Student: The target is a SnoaL-like domain-containing protein from Actinomycetes: MATAIEDYYATVDSGRLAEATAMLADDVEFAMVLPNGINLGRGRAAMLDYLAGRPPVDRRHRVLRVAADGDTMFAYGEVTEQGGRVTTGHFVGAMHVGADGLIDRYQVSFSADFALVPDRPTRSSPR

The starting minibinder has 88 residues: MAARRRLTTAELLERLEEKYSPEQQKEQLDYVEYLMKAVLENIDGRITRRELVRLVMEQIAKDPNSPAPPPTEEDVDALLLMMAANAI

Here is the predicted structure of the unmutated complex.
């Protein structure tokens, strides 16, 4: 069973942006913590504009670790480009799900210069 | 005391923006993307950005049609990061 944060990244990475943003509350609040600055935003439409405005590099989120605790979930993984061929860095995402079952707060950070967990190309066995 | 340190992603991007106009950045990025695609055709599997930068620099060194002056390693690094750093 996939977490909402895993489903969100899979949907975004497939290019189904309207479907991905439908997982968000209309008044979602979000923060993109990037090396060149923090992009704060509010609203499903603002997130859609953000996602649609990304460079056309076939960016994907390869989730390596995931955790959930009640209405809050977290993912750590690689950010790749060029169909998974180039690892550009690592992300940490965090999401809160409101009472209506929609994601209402979202934060993601990216680092091109640090990896918390060694790269493991695997459909790893649970521990 | 001249201790070497790695530039942060933010420092690399700032230096790129100071060195090149947006039009020049696009021209350099188009060239780097062309070389990147050639590099990726000749390898299997995944590579890191740092290895990609190294391989692109090898292609620049061989390319009789490179820009004058050719992009430096720092330029290539920053250009590839520019795509990644603007959106997740």
């Amino acid at each position: 069973m996939a977490t909402a944060i895993e489903d969100y990244y899979a949907t975004v990475d497939s290019g189904r942006l309207a479907e991905a943003t439908a997982m968000l509350a209309d008044d979602v609040e979000f923060a993109m913590v990037l090396p060149n600055g923090i992009n704060l935003g509010r609203g499903r439409a603002a997130m859609l504009d953000y996602l649609a405005g990304r460079p056309p590099v076939d960016r994907r989120h390869r989730v390596l670790r995931v955790a959930a605790d009640g209405d809050t979930m977290f993912a750590y993984g690689e950010v790749t480009e060029q169909g998974g061929r180039v690892t550009t860095g690592h992300f940490v995402g965090a999401m809160h799900v409101g009472a209506d079952g929609l994601i209402d707060r979202y934060q993601v950070s990216f680092s091109a210069d640090f990896a918390l967990v060694p790269d493991r190309p695997t459909r790893s066995s649970p521990r | 005391m001249a201790a070497r340190r790695r530039l942060t992603t933010a420092e690399l991007l700032e230096r790129l923006e100071e060195k090149y106009s947006p039009e020049q950045q696009k021209e350099q990025l188009d060239y780097v993307e062309y070389l990147m695609k050639a590099v990726l055709e000749n390898i299997d599997g995944r590579i890191t950005r740092r290895e990609l930068v190294r391989l692109v620099m090898e292609q620049i060194a061989k390319d009789p049609n490179s820009p004058a002056p050719p992009p430096t390693e720092e330029d290539v690094d920053a250009l590839l990061l520019m795509m990644a750093a603007n959106a997740i």

Where do they meet?

Tutor: The binder's loop around Ile47 pairs backbones with a target strand at Arg85 and Thr87. Its fourth helix and tip lie against target Leu34, Pro55, Val57 and Phe110, while its first helix reaches target Pro35 and Asp113. All structures and binding outcomes here are predictions, untested by experiment.

Student: Round one changes leucine 40 to phenylalanine, isoleucine 47 to threonine and isoleucine 88 to tryptophan. The first two sit along the target strand; Ile88 touches target Leu34, His61 and Phe110. Would this compromise the hold?

Tutor: Yes, probably severely. No reliable bound arrangement emerges. Tryptophan may overfill its pocket, though any of the three could be responsible.

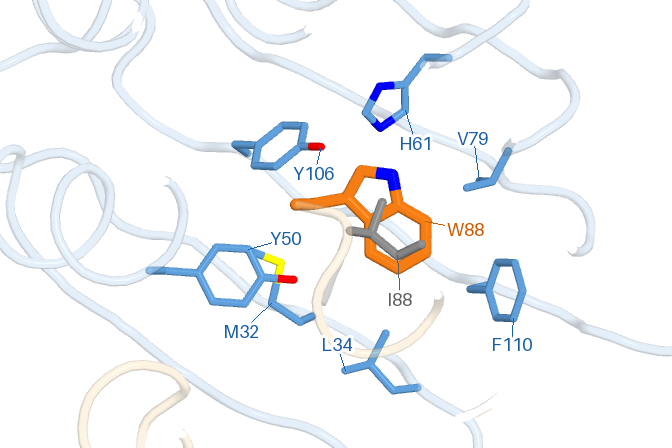
Isoleucine 88 (gray) to tryptophan (orange), with target residues including Leu34, His61 and Phe110 in blue. Only one of the repeated predictions is pictured each time, with dashes for its possible hydrogen bonds; some don't hold up in repeat predictions, and the text doesn't count them.

Student: Does changing threonine 8 to isoleucine, leucine 40 to phenylalanine and alanine 85 to glutamate improve or spoil binding? Thr8 grazes target Asp113, Leu40 touches target Val86, and Ala85 target Pro35.

Tutor: It is predicted to spoil it badly, leaving no convincing complex. Both Phe40 variants fare poorly, which hints at crowding without isolating it.

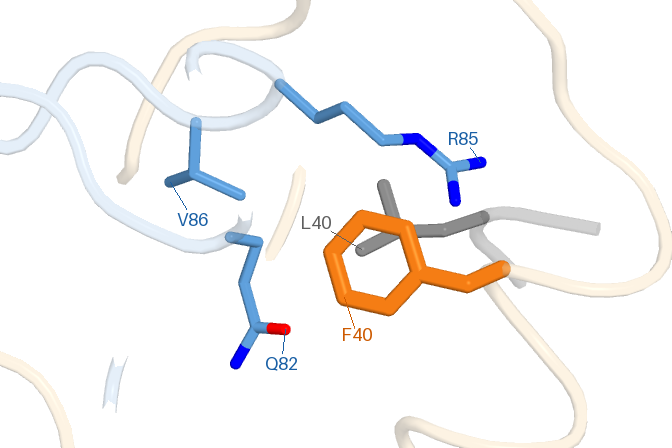
Leucine 40 to phenylalanine, beside target Gln82, Arg85 and Val86.

Student: How would binding shift with threonine 9 to alanine and arginine 46 to phenylalanine? Thr9 hydrogen-bonds to target Asp113; Arg46 forms a salt bridge with target Glu78 but sits near target Arg62.

Tutor: It would likely weaken greatly. The binder's placement becomes uncertain, perhaps because neither new side chain can make those polar bonds.

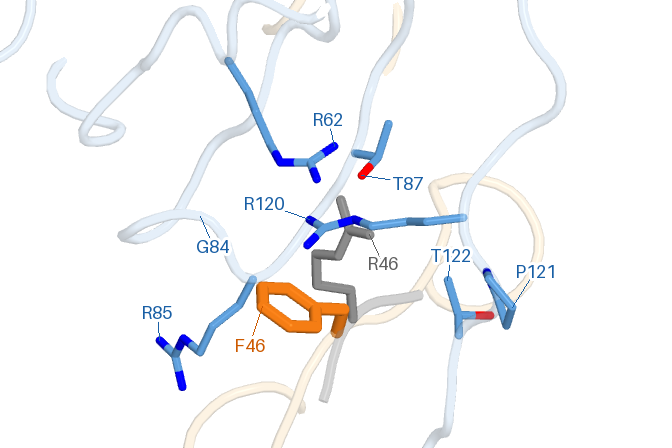
Arginine 46 to phenylalanine, near target Arg62, Arg85 and Arg120.

Student: Would aspartate 44 to glutamate and isoleucine 88 to glutamine compromise the hold? Asp44 has no lasting contact; Ile88 occupies that largely hydrophobic pocket.

Tutor: Unlikely; it would probably tighten, making this the current lead. Gln88 still touches target Leu34 and Phe110 and adds hydrogen bonds to target His61 and Arg54, while Glu44 brushes target Arg85. An amide may suit the pocket's polar side, though either replacement could contribute.

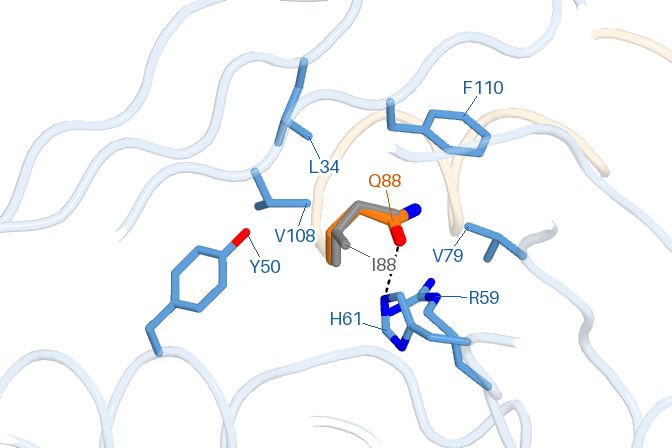
Isoleucine 88 to glutamine, among target Leu34, Tyr50, His61 and Phe110.

Student: On that lead, do glycine 45 to tyrosine and asparagine 86 to arginine help or hurt? Gly45's backbone bonds to target Arg85, and Asn86 to target Asn36.

Tutor: They are expected to hurt considerably. Both hydrogen bonds disappear, as does Gln88's to target His61. The loop may need glycine's flexibility.

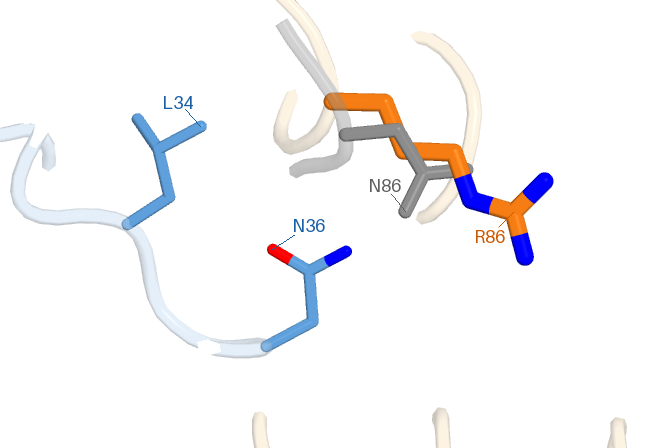
Asparagine 86 to arginine, near target Leu34 and Asn36.

Student: How would binding shift with threonine 8 to lysine, isoleucine 47 to aspartate and arginine 49 to histidine? Thr8 skims target Asp113; the others pair with the target strand.

Tutor: It would likely fall sharply, with no dependable docking. Aspartate is a poor strand former and may unsettle the pairing.

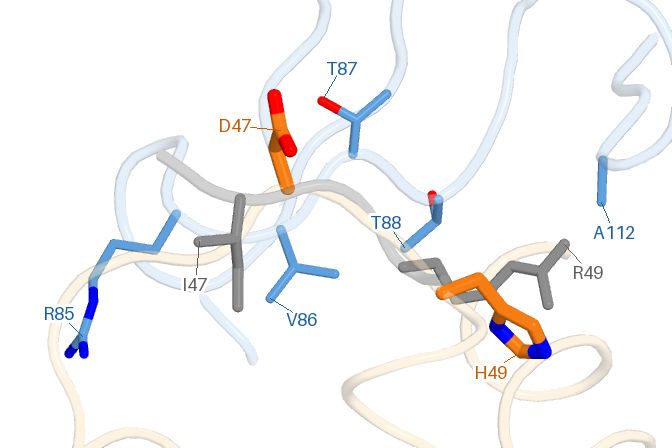
Isoleucine 47 to aspartate and arginine 49 to histidine, along target Arg85 to Thr88.

Student: Would returning glutamate 44 to aspartate and changing methionine 83 to phenylalanine loosen the hold? Glu44 brushes target Arg85; Met83 rests on target Pro55 and Val57.

Tutor: Yes, probably by a lot. Neither new residue keeps a steady contact. A rigid ring may not fit where flexible methionine does.

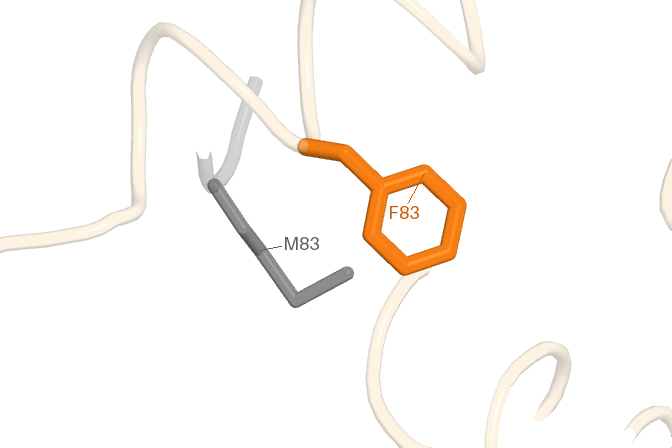
Methionine 83 to phenylalanine, with the old binder overlaid on the new pose and no target residue close enough to draw.

Student: Do arginine 46 to histidine and alanine 87 to leucine improve or spoil binding? Arg46 touches target Glu78 and Arg85; Ala87 meets target Arg54 and Arg59.

Tutor: They likely spoil it markedly. His46 bonds to target Thr87 and Leu87 reaches target Pro55, but Met83 loses that proline and Gln88 its bond to target His61. Leucine may displace its neighbors.

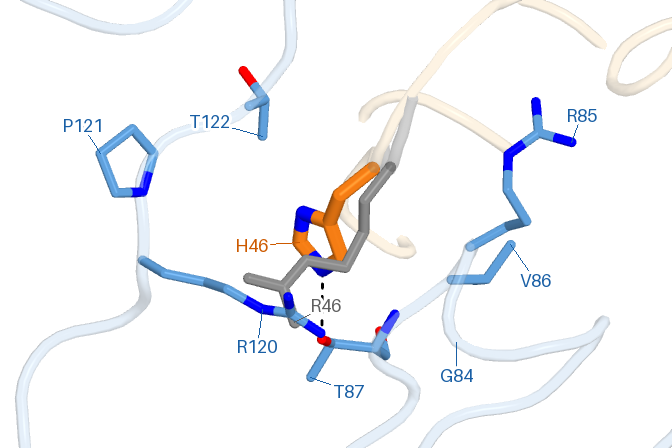
Arginine 46 to histidine, near target Arg85, Thr87 and Arg120.

Student: How would binding respond to arginine 46 to glutamate and isoleucine 47 to serine? Arg46 faces a like charge in target Arg62; Ile47 pairs with the strand.

Tutor: It would likely weaken greatly, with no trustworthy placement. Glutamate ought to relieve the repulsion, so small, polar serine may be the problem.

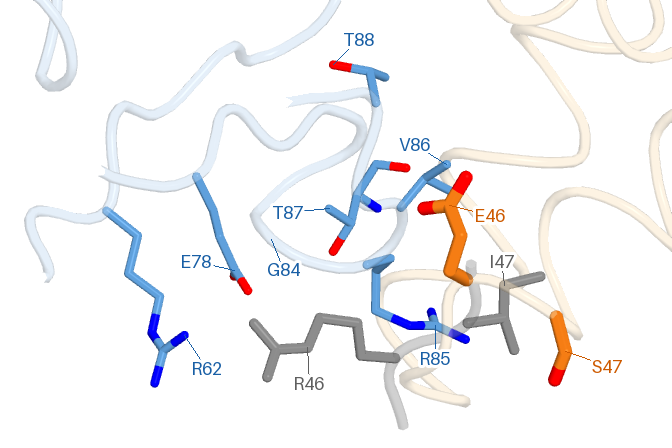
Arginine 46 to glutamate and isoleucine 47 to serine, overlaid on the earlier pose near target Arg62, Glu78 and Arg85.

Student: Would arginine 46 to glutamine, threonine 48 to serine and methionine 83 to glutamate compromise the hold? Arg46 bridges to target Glu78, Thr48 grazes target Thr87, and Met83 covers target Pro55 and Val57.

Tutor: Yes, likely severely. No clear complex forms in the prediction. Putting charge on Met83's hydrophobic patch is one plausible cost.

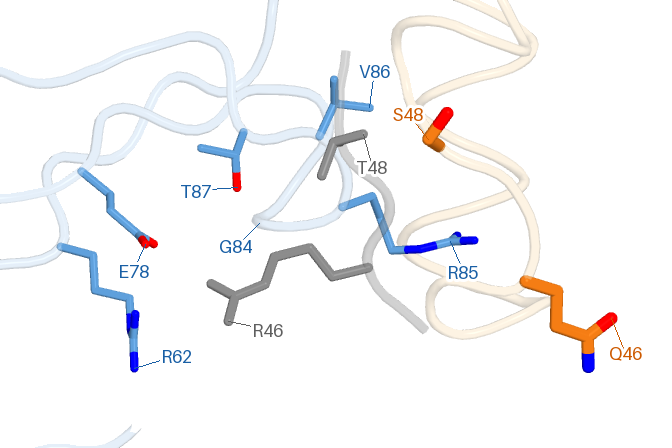
Arginine 46 to glutamine and threonine 48 to serine, overlaid on the earlier pose near target Arg62, Glu78 and Thr87.

Student: Do isoleucine 43 to tyrosine, arginine 46 to glutamate and isoleucine 47 to phenylalanine improve or spoil binding? All three contact target Arg85, the isoleucines through their backbones.

Tutor: They are predicted to improve it, and all join the current lead. Glu46 forms salt bridges with target Arg62 and Arg120. The target's tail now lies along the loop: Tyr43 touches its Ser125 and Pro126, Phe47 its Ser124, and binder Asn42, Glu44 and Glu46 pair with its backbone. Since Glu46 fares poorly beside Ser47, charge matching may pay only with suitable neighbors.

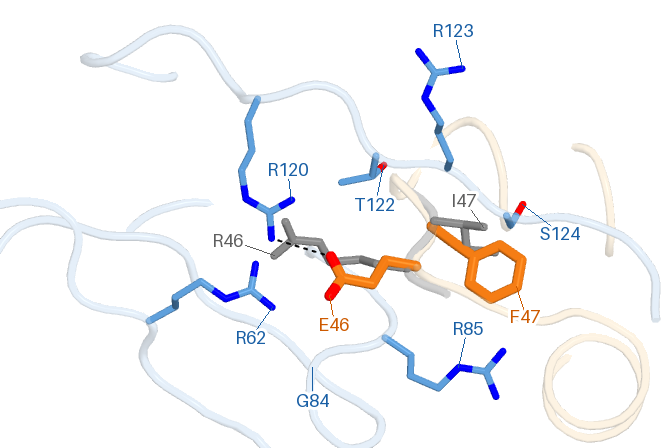
Arginine 46 to glutamate and isoleucine 47 to phenylalanine, near target Arg62, Arg85, Arg120 and Ser124.

Student: How would binding shift with threonine 9 to alanine, arginine 49 to asparagine and valine 56 to isoleucine? Thr9 bonds to target Asp113 and Arg49 to target Thr87 and Ala112; Val56 has no steady contact.

Tutor: It would likely drop steeply. The binder finds no settled position, possibly because two hydrogen-bonding side chains are removed together.

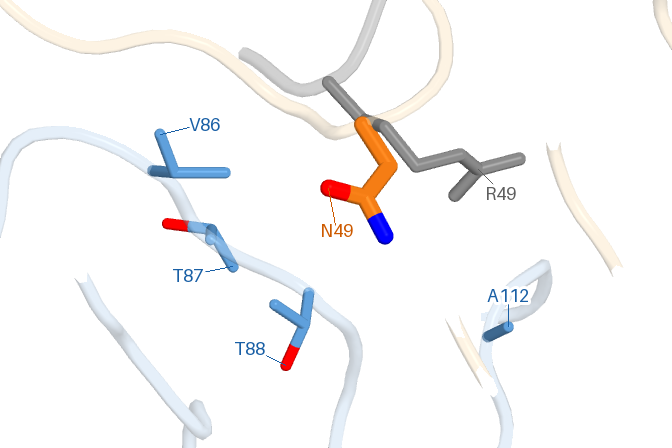
Arginine 49 to asparagine, near target Thr87, Thr88 and Ala112.

Student: Would tyrosine 43 to asparagine and leucine 81 to isoleucine compromise the hold? Tyr43 lies against the target's tail; Leu81 skims target Thr88 and Ala112.

Tutor: Yes, probably greatly. Ile81 gains packing against target Pro35, but positions 42 to 44 lose the tail, suggesting that the ring helps hold it.

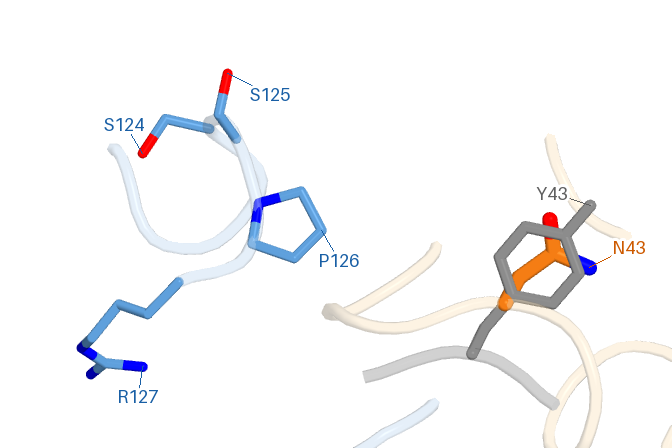
Tyrosine 43 to asparagine, beside target Ser124 to Arg127.

Student: Do threonine 9 to alanine, glutamate 41 to lysine and arginine 49 to asparagine help or hurt? Thr9 and Arg49 bond to target Asp113 and Ala112 respectively; Glu41 grazes target Arg127.

Tutor: They likely hurt badly. Those bonds go, as do tail contacts at Asn42 and Tyr43, although Asn49 keeps the strand pairing. Lysine might also repel target Arg127.

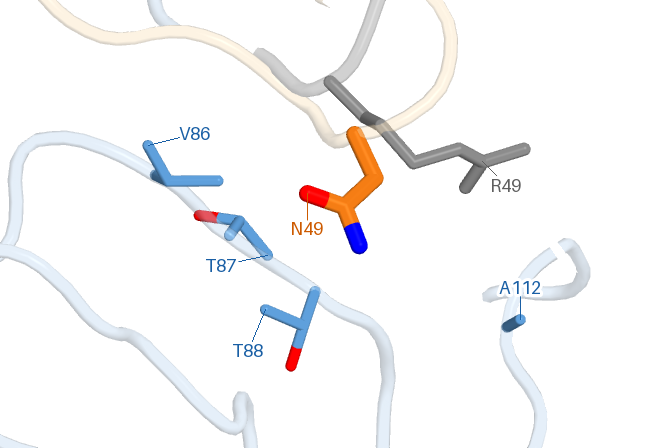
Arginine 49 to asparagine, beside target Val86 to Thr88 and Ala112.

Student: How would binding shift with methionine 36 to glutamate, glutamate 44 to aspartate and arginine 49 to alanine? Their partners include target Gln82, Arg127 and Ala112, respectively.

Tutor: It would likely weaken greatly. Asp44 keeps its contacts, but those to target Gln82 and Ala112 vanish, along with Thr9's bonds to target Asp113 and Glu46's bridge to target Arg62. That points tentatively to positions 36 and 49.

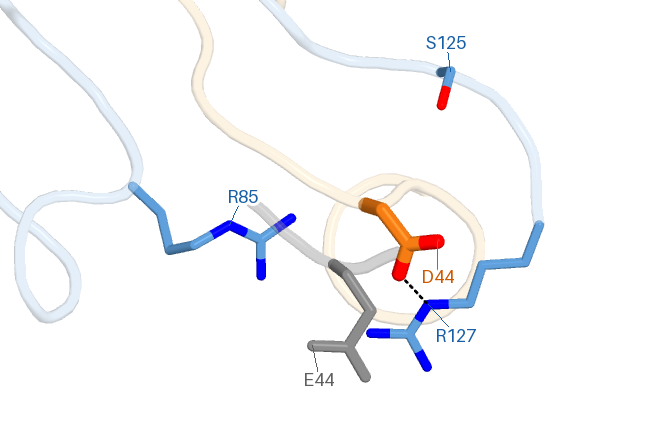
Glutamate 44 to aspartate, near target Arg85, Ser125 and Arg127.

Student: Would glutamate 41 to tyrosine and alanine 84 to leucine loosen the hold? Glu41 brushes target Arg127; Ala84 nestles against target Thr88 and Phe110.

Tutor: Yes, likely by a wide margin. Tyr41 gains a backbone bond to target Arg127, but Leu84 loses target Phe110, and Met83 leaves target Pro55 and Val57. Extra bulk may lever the helix away.

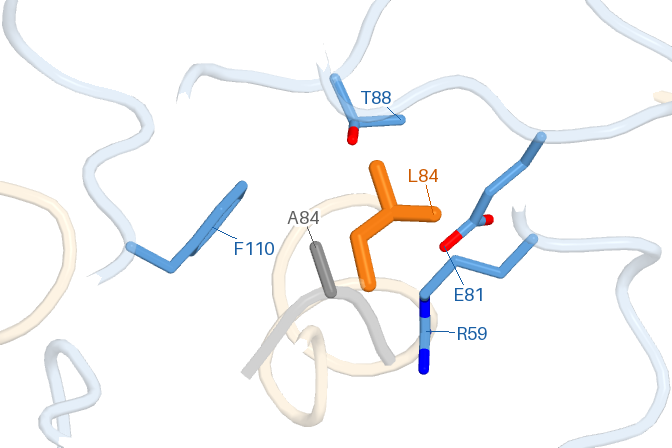
Alanine 84 to leucine, near target Glu81, Thr88 and Phe110.

Student: Do tyrosine 43 to glycine and asparagine 86 to serine improve or spoil binding? Tyr43 touches target Ser125 and Pro126; Asn86 now only grazes target Leu34 and Tyr50.

Tutor: They are predicted to spoil it severely. Ser86 makes only faint contacts, and positions 42 to 44 again release the tail, strengthening the case for tyrosine.

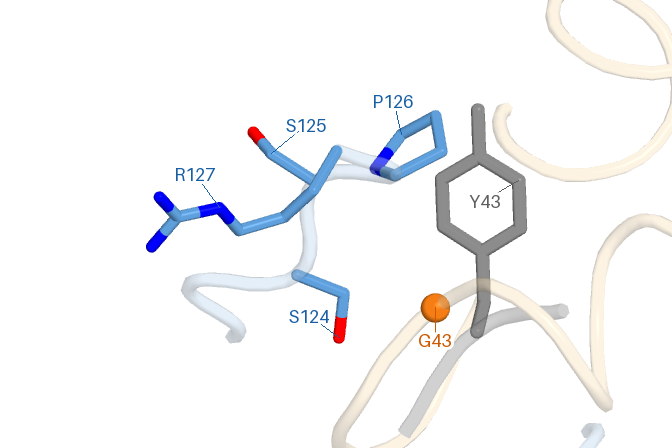
Tyrosine 43 to glycine, beside target Ser124 to Arg127.

Student: How would binding shift with lysine 37 to glutamate and asparagine 42 to glutamate? Lys37 has no regular partner; Asn42 pairs backbones with target Arg127.

Tutor: It would probably stay about the same, so the current lead stands after this round. Glu37 remains free and Glu42 keeps the pairing, which presumably depends little on its side chain.

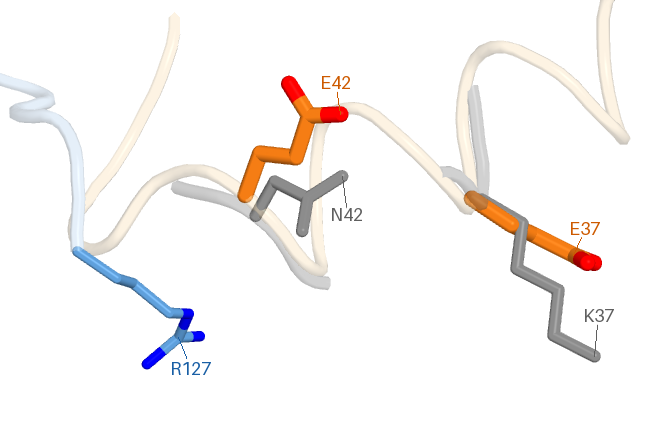
Asparagine 42 to glutamate and lysine 37 to glutamate, with target Arg127.

Student: Which design is best overall?

Tutor: The one carrying Tyr43, Glu44, Glu46, Phe47 and Gln88, with a confidently modelled interface and far better predicted binding than the start: MAARRRLTTAELLERLEEKYSPEQQKEQLDYVEYLMKAVLENYEGEFTRRELVRLVMEQIAKDPNSPAPPPTEEDVDALLLMMAANAQ

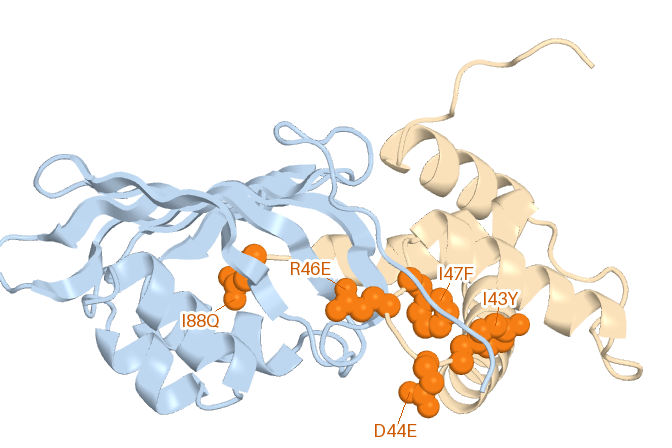
The final complex, with the target pale blue, the binder pale orange and side chains that differ from the start as orange spheres.

Student: What does this target want from a binder?

Tutor: The predictions favor a loop that pairs with both the target's strand and its tail: aromatic residues at binder positions 43 and 47, glycine at 45, and acids at 44 and 46 facing target arginines. They favor keeping Thr9 and Arg49 for hydrogen bonds, Met36, Leu40, Leu52 and Met83 for packing, and small residues at 84 and 87. Gln88 arrives with a gain, though it is not among the final design's steady contacts.

They disfavor extra bulk at 40, 84, 87 or 88, a ring or charge at 83, small or polar substitutes at 43 and 47, and shorter side chains at 9 and 49. Because every round combines replacements, each of these preferences remains an inference.